# Varying a minibinder against ubiquitin-like protein 5

The target was ubiquitin-like protein 5, a small protein associated with pre-mRNA splicing. Its site was a largely helical surface, with an arginine-rich end, a nonpolar middle, and a far edge that included strand and loop residues.

Target sequence: MRHGYGSAEDNNTRHRFYGDEHRELSRRFQLVKKIHQSWATFNYTMIEVICNDRLGKKVRVKCNSEDTIGDLKKLIAAQTGTRYDKIVLKKWYTIFKDHVSLGDYEIHDGMNLELYYQ

Starting binder, 78 residues: SLPRLSMDEARPAFNQQIADFSRGVEADDTPGLKSLRGRVGITMKRAASFPSALKVLRELRQAISEAIAELEEEAANA

Predicted starting complex, target first:
């Protein structure tokens, strides 16, 4: 069939040179999907934690459950003008270790943490 | 140096840049994608305190570069 391109039966997006009905399979369209998925995951895992110092002051930090405790200390340090390597975070009897993620400690949105400076 | 973004400022900027990526790809807009890549780089510098956000922005910048390369290859072979 010599006139399959651009026939009146084709929808109005059909038949550019590259076969427009298959554009969704091209690498760049797959990359768009991948980025939207990464962004959706980022938004789903966003949390706010409340770090309470011993003076009763609250430091509210928007972060991601995929971040580590070390990452959270750096965010606190940036907000407070302190050194991140002097920060200790606790909840009850648990001293949080820098290399562990917030999610692995089951730290959830709105959770209160105890903030100390060593 | 550039002013740092708060997370409340960063999320709308990320939304817009991801939407711009989608539109640029849909429109085969190579010049627009090149401009966007530069703007993503600036946003990355301003969001340096947010590692999980930087991860998405790095992925976005790389994805923009790959989309440009694909579009330029298609144009060269047309």
């Amino acid at each position: 069939m010599r006139h399959g391109y651009g026939s009146a039966e084709d929808n109005n997006t059909r038949h550019r040179f590259y076969g427009d009905e298959h554009r969704e399979l091209s690498r760049r369209f797959q990359l768009v999907k991948k980025i939207h998925q990464s962004w959706a995951t980022f938004n789903y895992t966003m949390i706010e934690v409340i770090c309470n110092d011993r003076l009763g002051k609250k430091v509210r930090v928007k972060c991601n459950s995929e971040d580590t405790i070390g990452d959270l200390k750096k965010l606190i340090a940036a907000q407070t003008g302190t050194r991140y390597d002097k920060i200790v975070l606790k909840k009850w009897y648990t001293i949080f270790k820098d290399h562990v993620s917030l999610g692995d400690y089951e730290i959830h949105d709105g959770m209160n943490l105890e903030l100390y400076y060593q | 140096s550039l002013p740092r973004l708060s997370m409340d400022e960063a999320r709308p900027a990320f939304n817009q840049q991801i939407a711009d990526f989608s539109r640029g790809v849909e429109a085969d807009d190579t010049p627009g994608l090149k401009s966007l890549r530069g703007r993503v780089g600036i946003t990355m510098k301003r969001a340096a305190s947010f590692p999980s956000a930087l991860k998405v922005l790095r992925e976005l910048r790389q994805a923009i570069s790959e989309a440009i390369a694909e579009l330029e290859e298609e144009a060269a072979n047309a």

The binder's first and third helices lay along target L31, V32, I35, W39 and F42. Its acidic residues faced target R23, R27 and R28, and a loop approached target L75.

All structures and binding effects described here were computed, and none was measured. Each step changed the template, meaning the best binder so far, and was compared with it. Changes were carried forward only where stated.

## The central helix and its flanks

Step 1 combined N15->R/F50->Y/R61->Y. Binder N15 had hydrogen-bonded to target W39, F50 had rested on target L75, and R61 had lacked a steady partner. The modelled interaction got far weaker. No reliable bound arrangement emerged, so the loss could not be traced to one change.

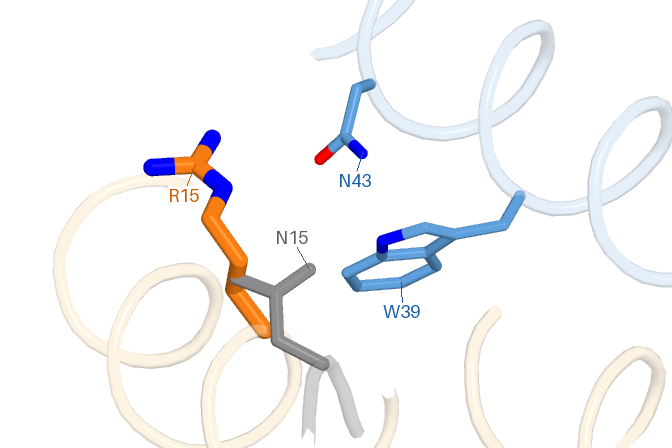
N15->R near target W39 and N43, laid onto the template's pose, with the old side chain gray, the new one orange and target residues blue. Throughout, dashed lines are the polar contacts of just the one model drawn; the text counts only contacts that most of the models share.

Step 2 made L60->K, replacing a leucine that lay against target I35. This was expected to hurt binding. The lysine still reached I35, but hydrogen bonds to target H36 and the R27 backbone disappeared elsewhere. A charged group was probably costly to strip of water beside this nonpolar patch.

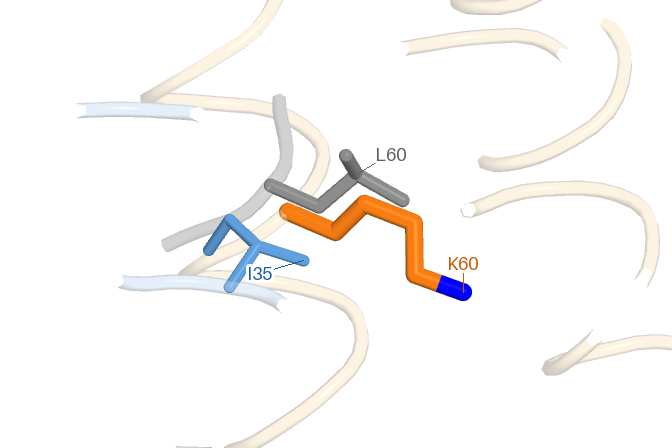
L60->K beside target I35.

In step 3, E66->D shortened a side chain that formed a salt bridge with target R27 and touched target L31. Predicted binding stayed about level. Aspartate kept the bridge without reaching L31, suggesting that this nonpolar contact added little.

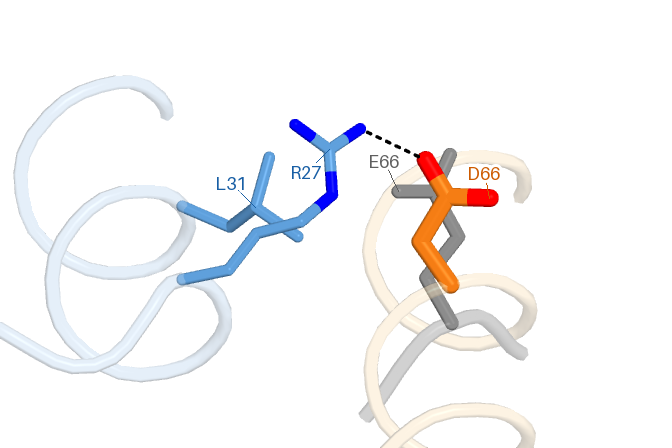
E66->D with target R27 and L31.

Step 4 introduced I18->W/A63->W/E74->W. Binder I18 had fitted against target I35, H36 and W39, and A63 against target L31 and I35, while E74 had paired with target R28. The predicted effect was strongly negative, and the binder could not be placed with confidence. Bulky indole rings may have crowded the closely fitted helices, though none was tested alone.

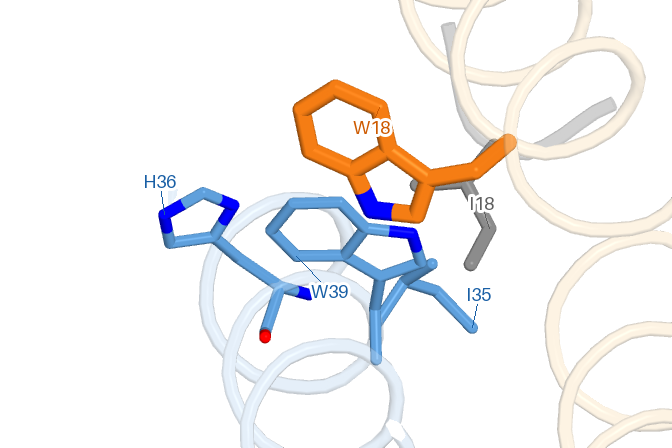
I18->W among target I35, H36 and W39.

Step 5 paired F14->R/E26->S. The phenylalanine had leaned on target W39, and the glutamate had shared a backbone hydrogen bond with target R23. The pair was predicted to diminish binding greatly. No trustworthy pose remained to explain why, although placing a charge at a nonpolar contact was a plausible cause.

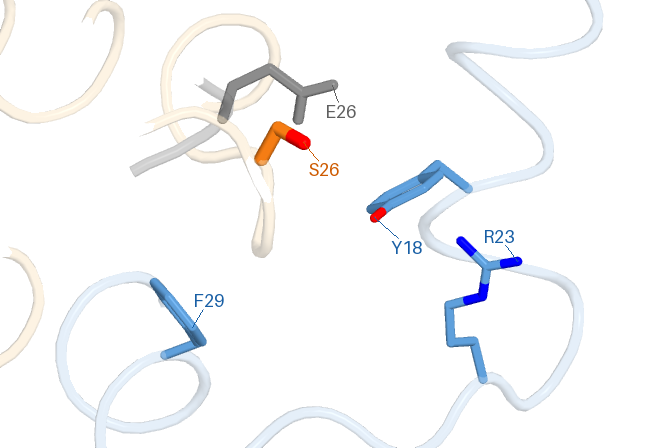
E26->S near target Y18, R23 and F29.

## The loops and the rim

Step 6 made S49->I in a binder loop, where serine had only grazed target L75. The modelled interaction got stronger, and this variant became the template. Isoleucine settled against L75, while binder P51 gained contact with target D67. The larger, branched side chain probably covered nonpolar surface that serine had left exposed.

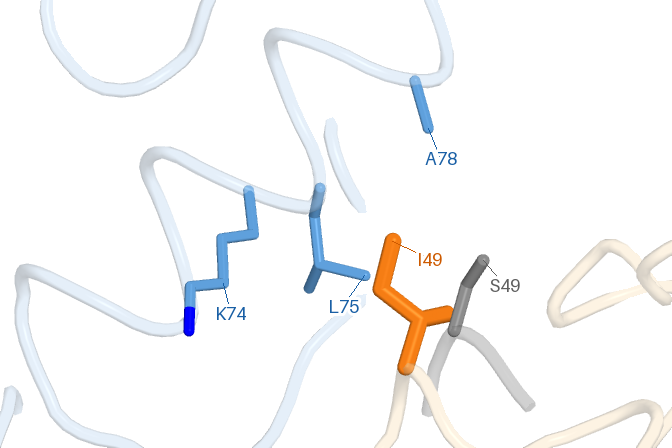
S49->I with target K74, L75 and A78.

Step 7 tried P51->H/S52->Q. The proline had touched target D67 and D71; the serine had touched target F42 and N64 and hydrogen-bonded to D67. The predicted effect was neutral. Histidine hydrogen-bonded to D71, while glutamine added contact with target E66 but lacked the D67 bond, so gains and losses may have cancelled.

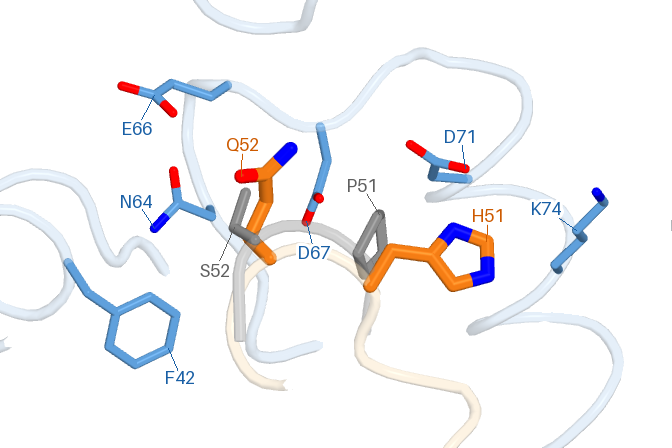
P51->H/S52->Q with target F42, N64, E66, D67 and D71.

Step 8 joined S22->G/E66->D, at residues that had bonded to target H36 and R27, respectively. Binding was expected to stay about the same. Aspartate again held the salt bridge, while glycine lost the H36 hydrogen bond and merely brushed target V32. That bond appeared dispensable, perhaps because water could replace it.

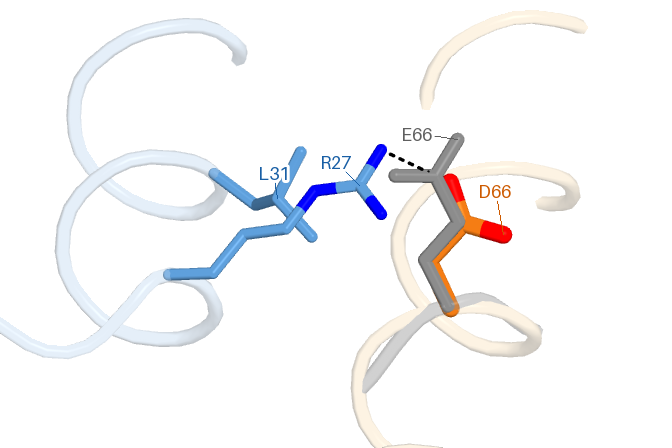
E66->D beside target R27 and L31.

Step 9 brought N15->D/F50->Y/S52->T. The asparagine had engaged target W39, the phenylalanine target L75, and the serine target F42, N64 and D67. The set was predicted to boost binding, and all three entered the template. Each kept its partners, and threonine also reached target E66; binder V56 moved from target F42 to S38. Threonine's extra methyl group may have improved the fit, but its share was not isolated.

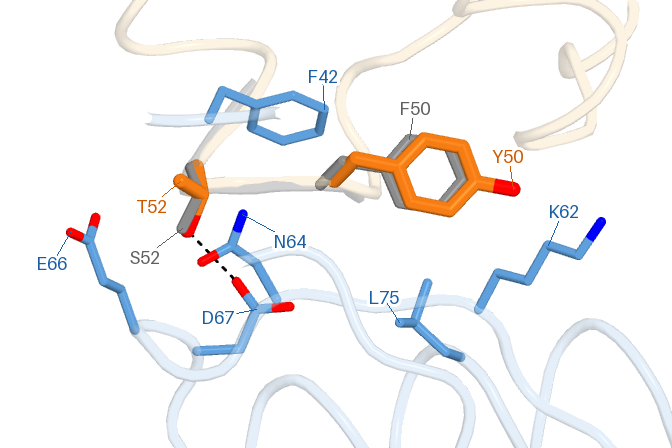
F50->Y/S52->T with target F42, N64, E66, D67 and L75.

Step 10 made D28->N/A75->S. Binder D28 had formed salt bridges with target R23 and R28, whereas A75 had made no lasting contact. The modelled interaction was essentially unchanged. Asparagine only skimmed R28, and neighbouring backbone bonds to R23 vanished. The contacts did not explain why this cost so little.

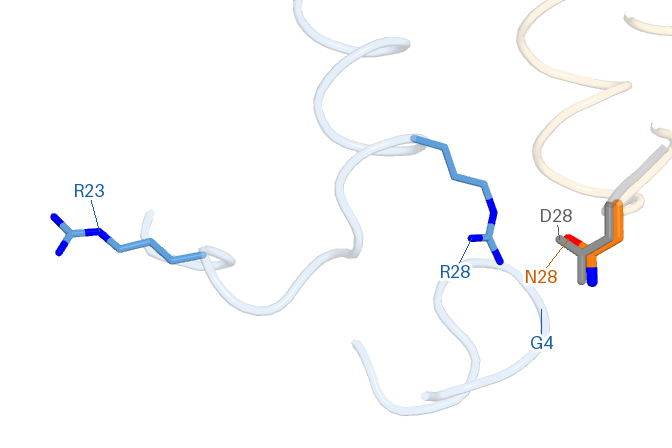
D28->N near target G4, R23 and R28.

## The helical faces and the arginine-rich end

Step 11, I18->L, rearranged a side chain nestled against target I35, H36 and W39. It was expected neither to help nor to hurt. Leucine kept the same partners, with some reshuffling nearby, probably because it matched isoleucine in size and nonpolar character.

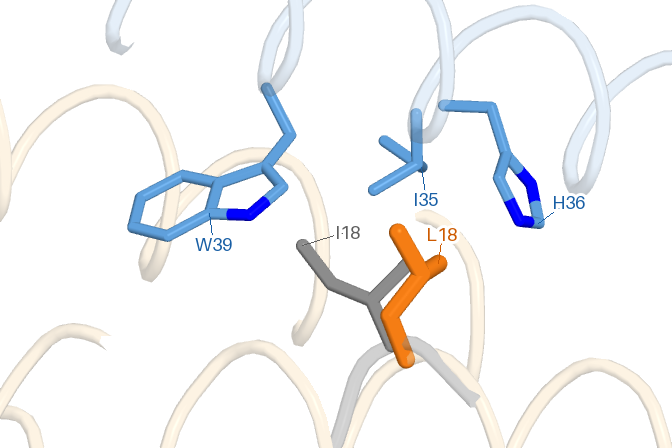
I18->L among target I35, H36 and W39.

Step 12 combined F14->Y/Y50->Q/E59->Y. The old rings had rested on target W39 and L75, respectively, and the glutamate had hydrogen-bonded to target S38. The modelled interaction got much weaker. Binder Y14 and Q50 kept their partners, while Y59 lay across target K34, I35 and S38 without the hydrogen bond. That loss, or added polarity at two nonpolar contacts, could have contributed.

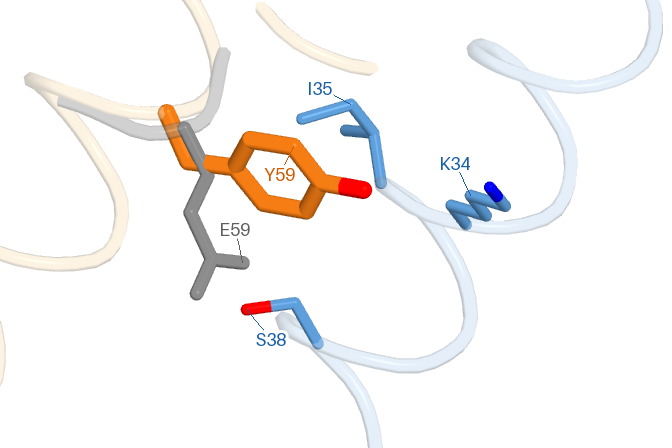
E59->Y with target K34, I35 and S38.

In step 13, R11->M/A67->V replaced an arginine that touched target W39 and M46 and hydrogen-bonded to N43, and an alanine just reaching target R28 and L31. Predicted binding hardly moved. Methionine met target W39, F42 and M46, and valine met R28. The new packing may have offset the missing hydrogen bond and the contacts lost by binder F21 and V25.

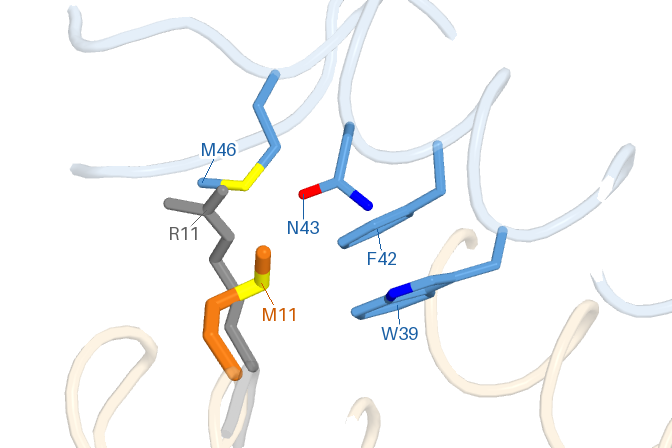
R11->M with target W39, F42, N43 and M46.

Step 14 tested E59->H/E73->W/N77->Q. Of these binder residues, only E59 had a steady partner, through its hydrogen bond to target S38. The predicted effect was negligible. Histidine lightly brushed target I35 and S38, and the other two stayed clear of the interface, suggesting that the S38 bond was not essential.

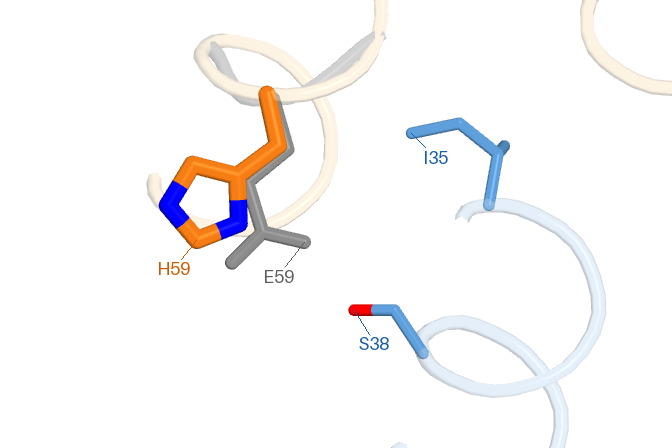
E59->H near target I35 and S38.

Step 15 made D28->Y at the loop aspartate that paired with target R23 and R28. This was expected to hurt badly. Tyrosine made only a backbone hydrogen bond with R28, and the binder shifted, its distant M7 leaving target F42 and K62. Since neutral asparagine had been tolerated, the ring's bulk was a likelier cause than the lost charge.

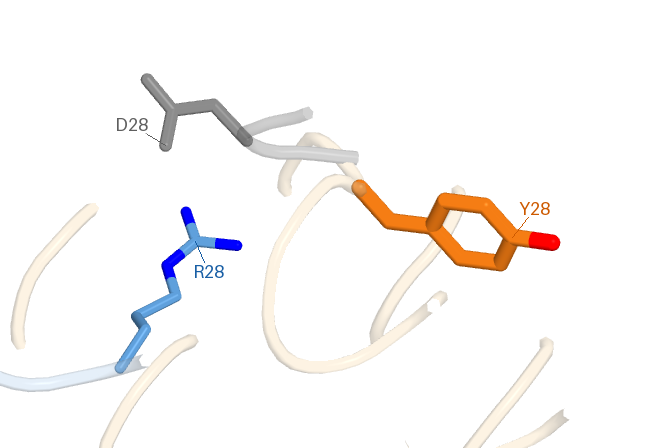
D28->Y beside target R28, with the old binder laid onto the new pose.

## The first helix and target W39

Step 16 isolated F14->Y, at the ring lying against target W39. The modelled interaction got weaker, though less so than in step 12. Tyrosine still touched W39, while binder V56 lost contact with target S38. The added hydroxyl may have been poorly accommodated in nonpolar surroundings.

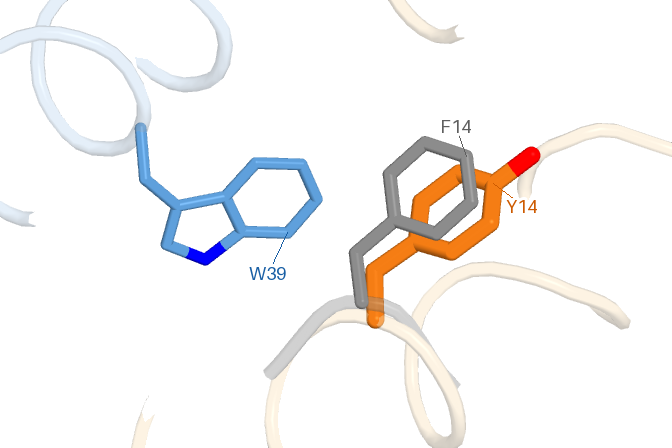
F14->Y beside target W39.

Step 17 paired F14->M/D15->R. Both old residues had touched target W39, the aspartate also through a hydrogen bond. The predicted effect was positive, and both changes joined the template. Methionine spanned target W39 and F42, and arginine lay against W39. Binder R11 and V56 traded contact with W39 for F42. Flexible methionine may have fitted better, and arginine can stack on aromatic rings, but neither was tested alone. Evidently R15, like Y50, was acceptable outside the combination of step 1.

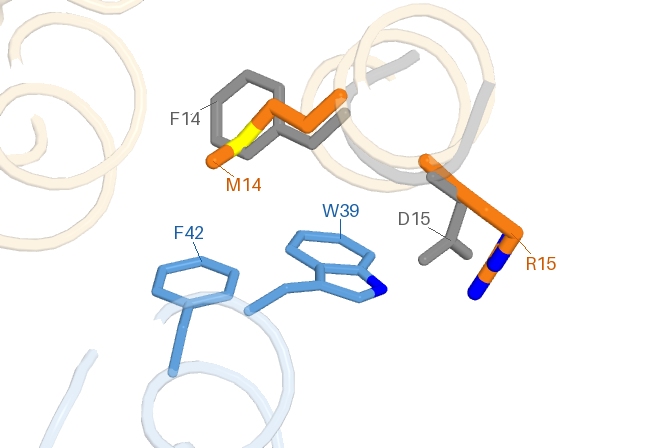
F14->M/D15->R with target W39 and F42.

Step 18 made D8->G/I18->V/E26->K. Binder D8 had formed a salt bridge with target K62, I18 had met target I35, H36 and W39, and E26 had shared a backbone bond with target R23. The set was predicted to diminish binding sharply. Glycine lost the bridge, valine kept its partners, and lysine kept the backbone bond while reaching target F29. The missing bridge, a less stable helix, or positive charge near the target's arginines could each have contributed.

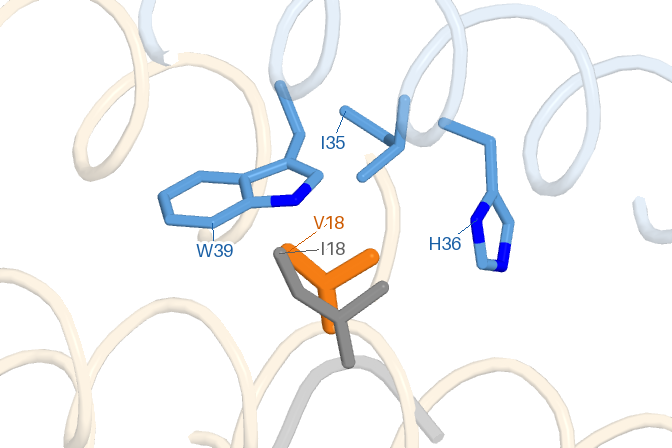
I18->V among target I35, H36 and W39.

## The whole interface

The best design came from step 17 and carried F14->M/N15->R/S49->I/F50->Y/S52->T relative to the start. Its modelled interaction was far stronger than the starting binder's, and its interface was predicted with confidence.

Final sequence: SLPRLSMDEARPAMRQQIADFSRGVEADDTPGLKSLRGRVGITMKRAAIYPTALKVLRELRQAISEAIAELEEEAANA

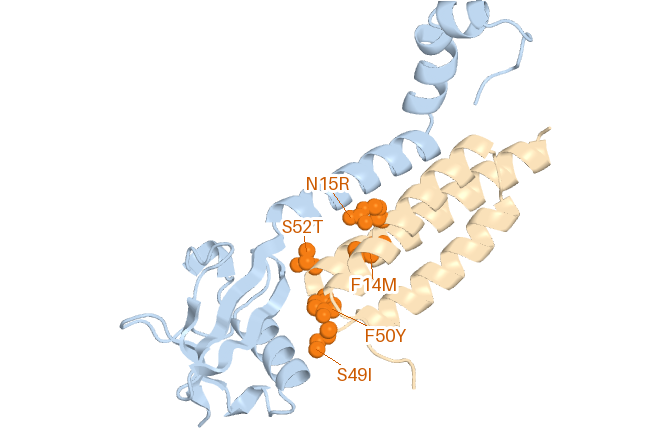
The final complex, with the target pale blue, the binder pale orange and side chains differing from the start as orange spheres.

The predictions favored a nonpolar middle, with binder I18, F21, V25, L60 and A63 along the target helix around L31, V32 and I35, and binder M7, M14, A53 and V56 around target F42. A nonpolar side chain at binder position 49, against target L75, was the one gain isolated to a single change. Binder M14 and R15 were favored as a pair beside target W39, and Y50 and T52 as part of a set.

At the edges, the favored design kept binder D8 opposite target K62, and acids at positions 28, 66, 70 and 74 opposite the target's arginines, although the charge at 28 and the hydrogen bonds from 22 and 59 appeared expendable. The predictions disfavored lysine at binder position 60 and tyrosine at 14 or 28. With less certainty about the individual causes, they also argued against crowding the helical faces with tryptophans, putting arginine at 14, or removing the acids at 8 and 26 while shrinking residue 18.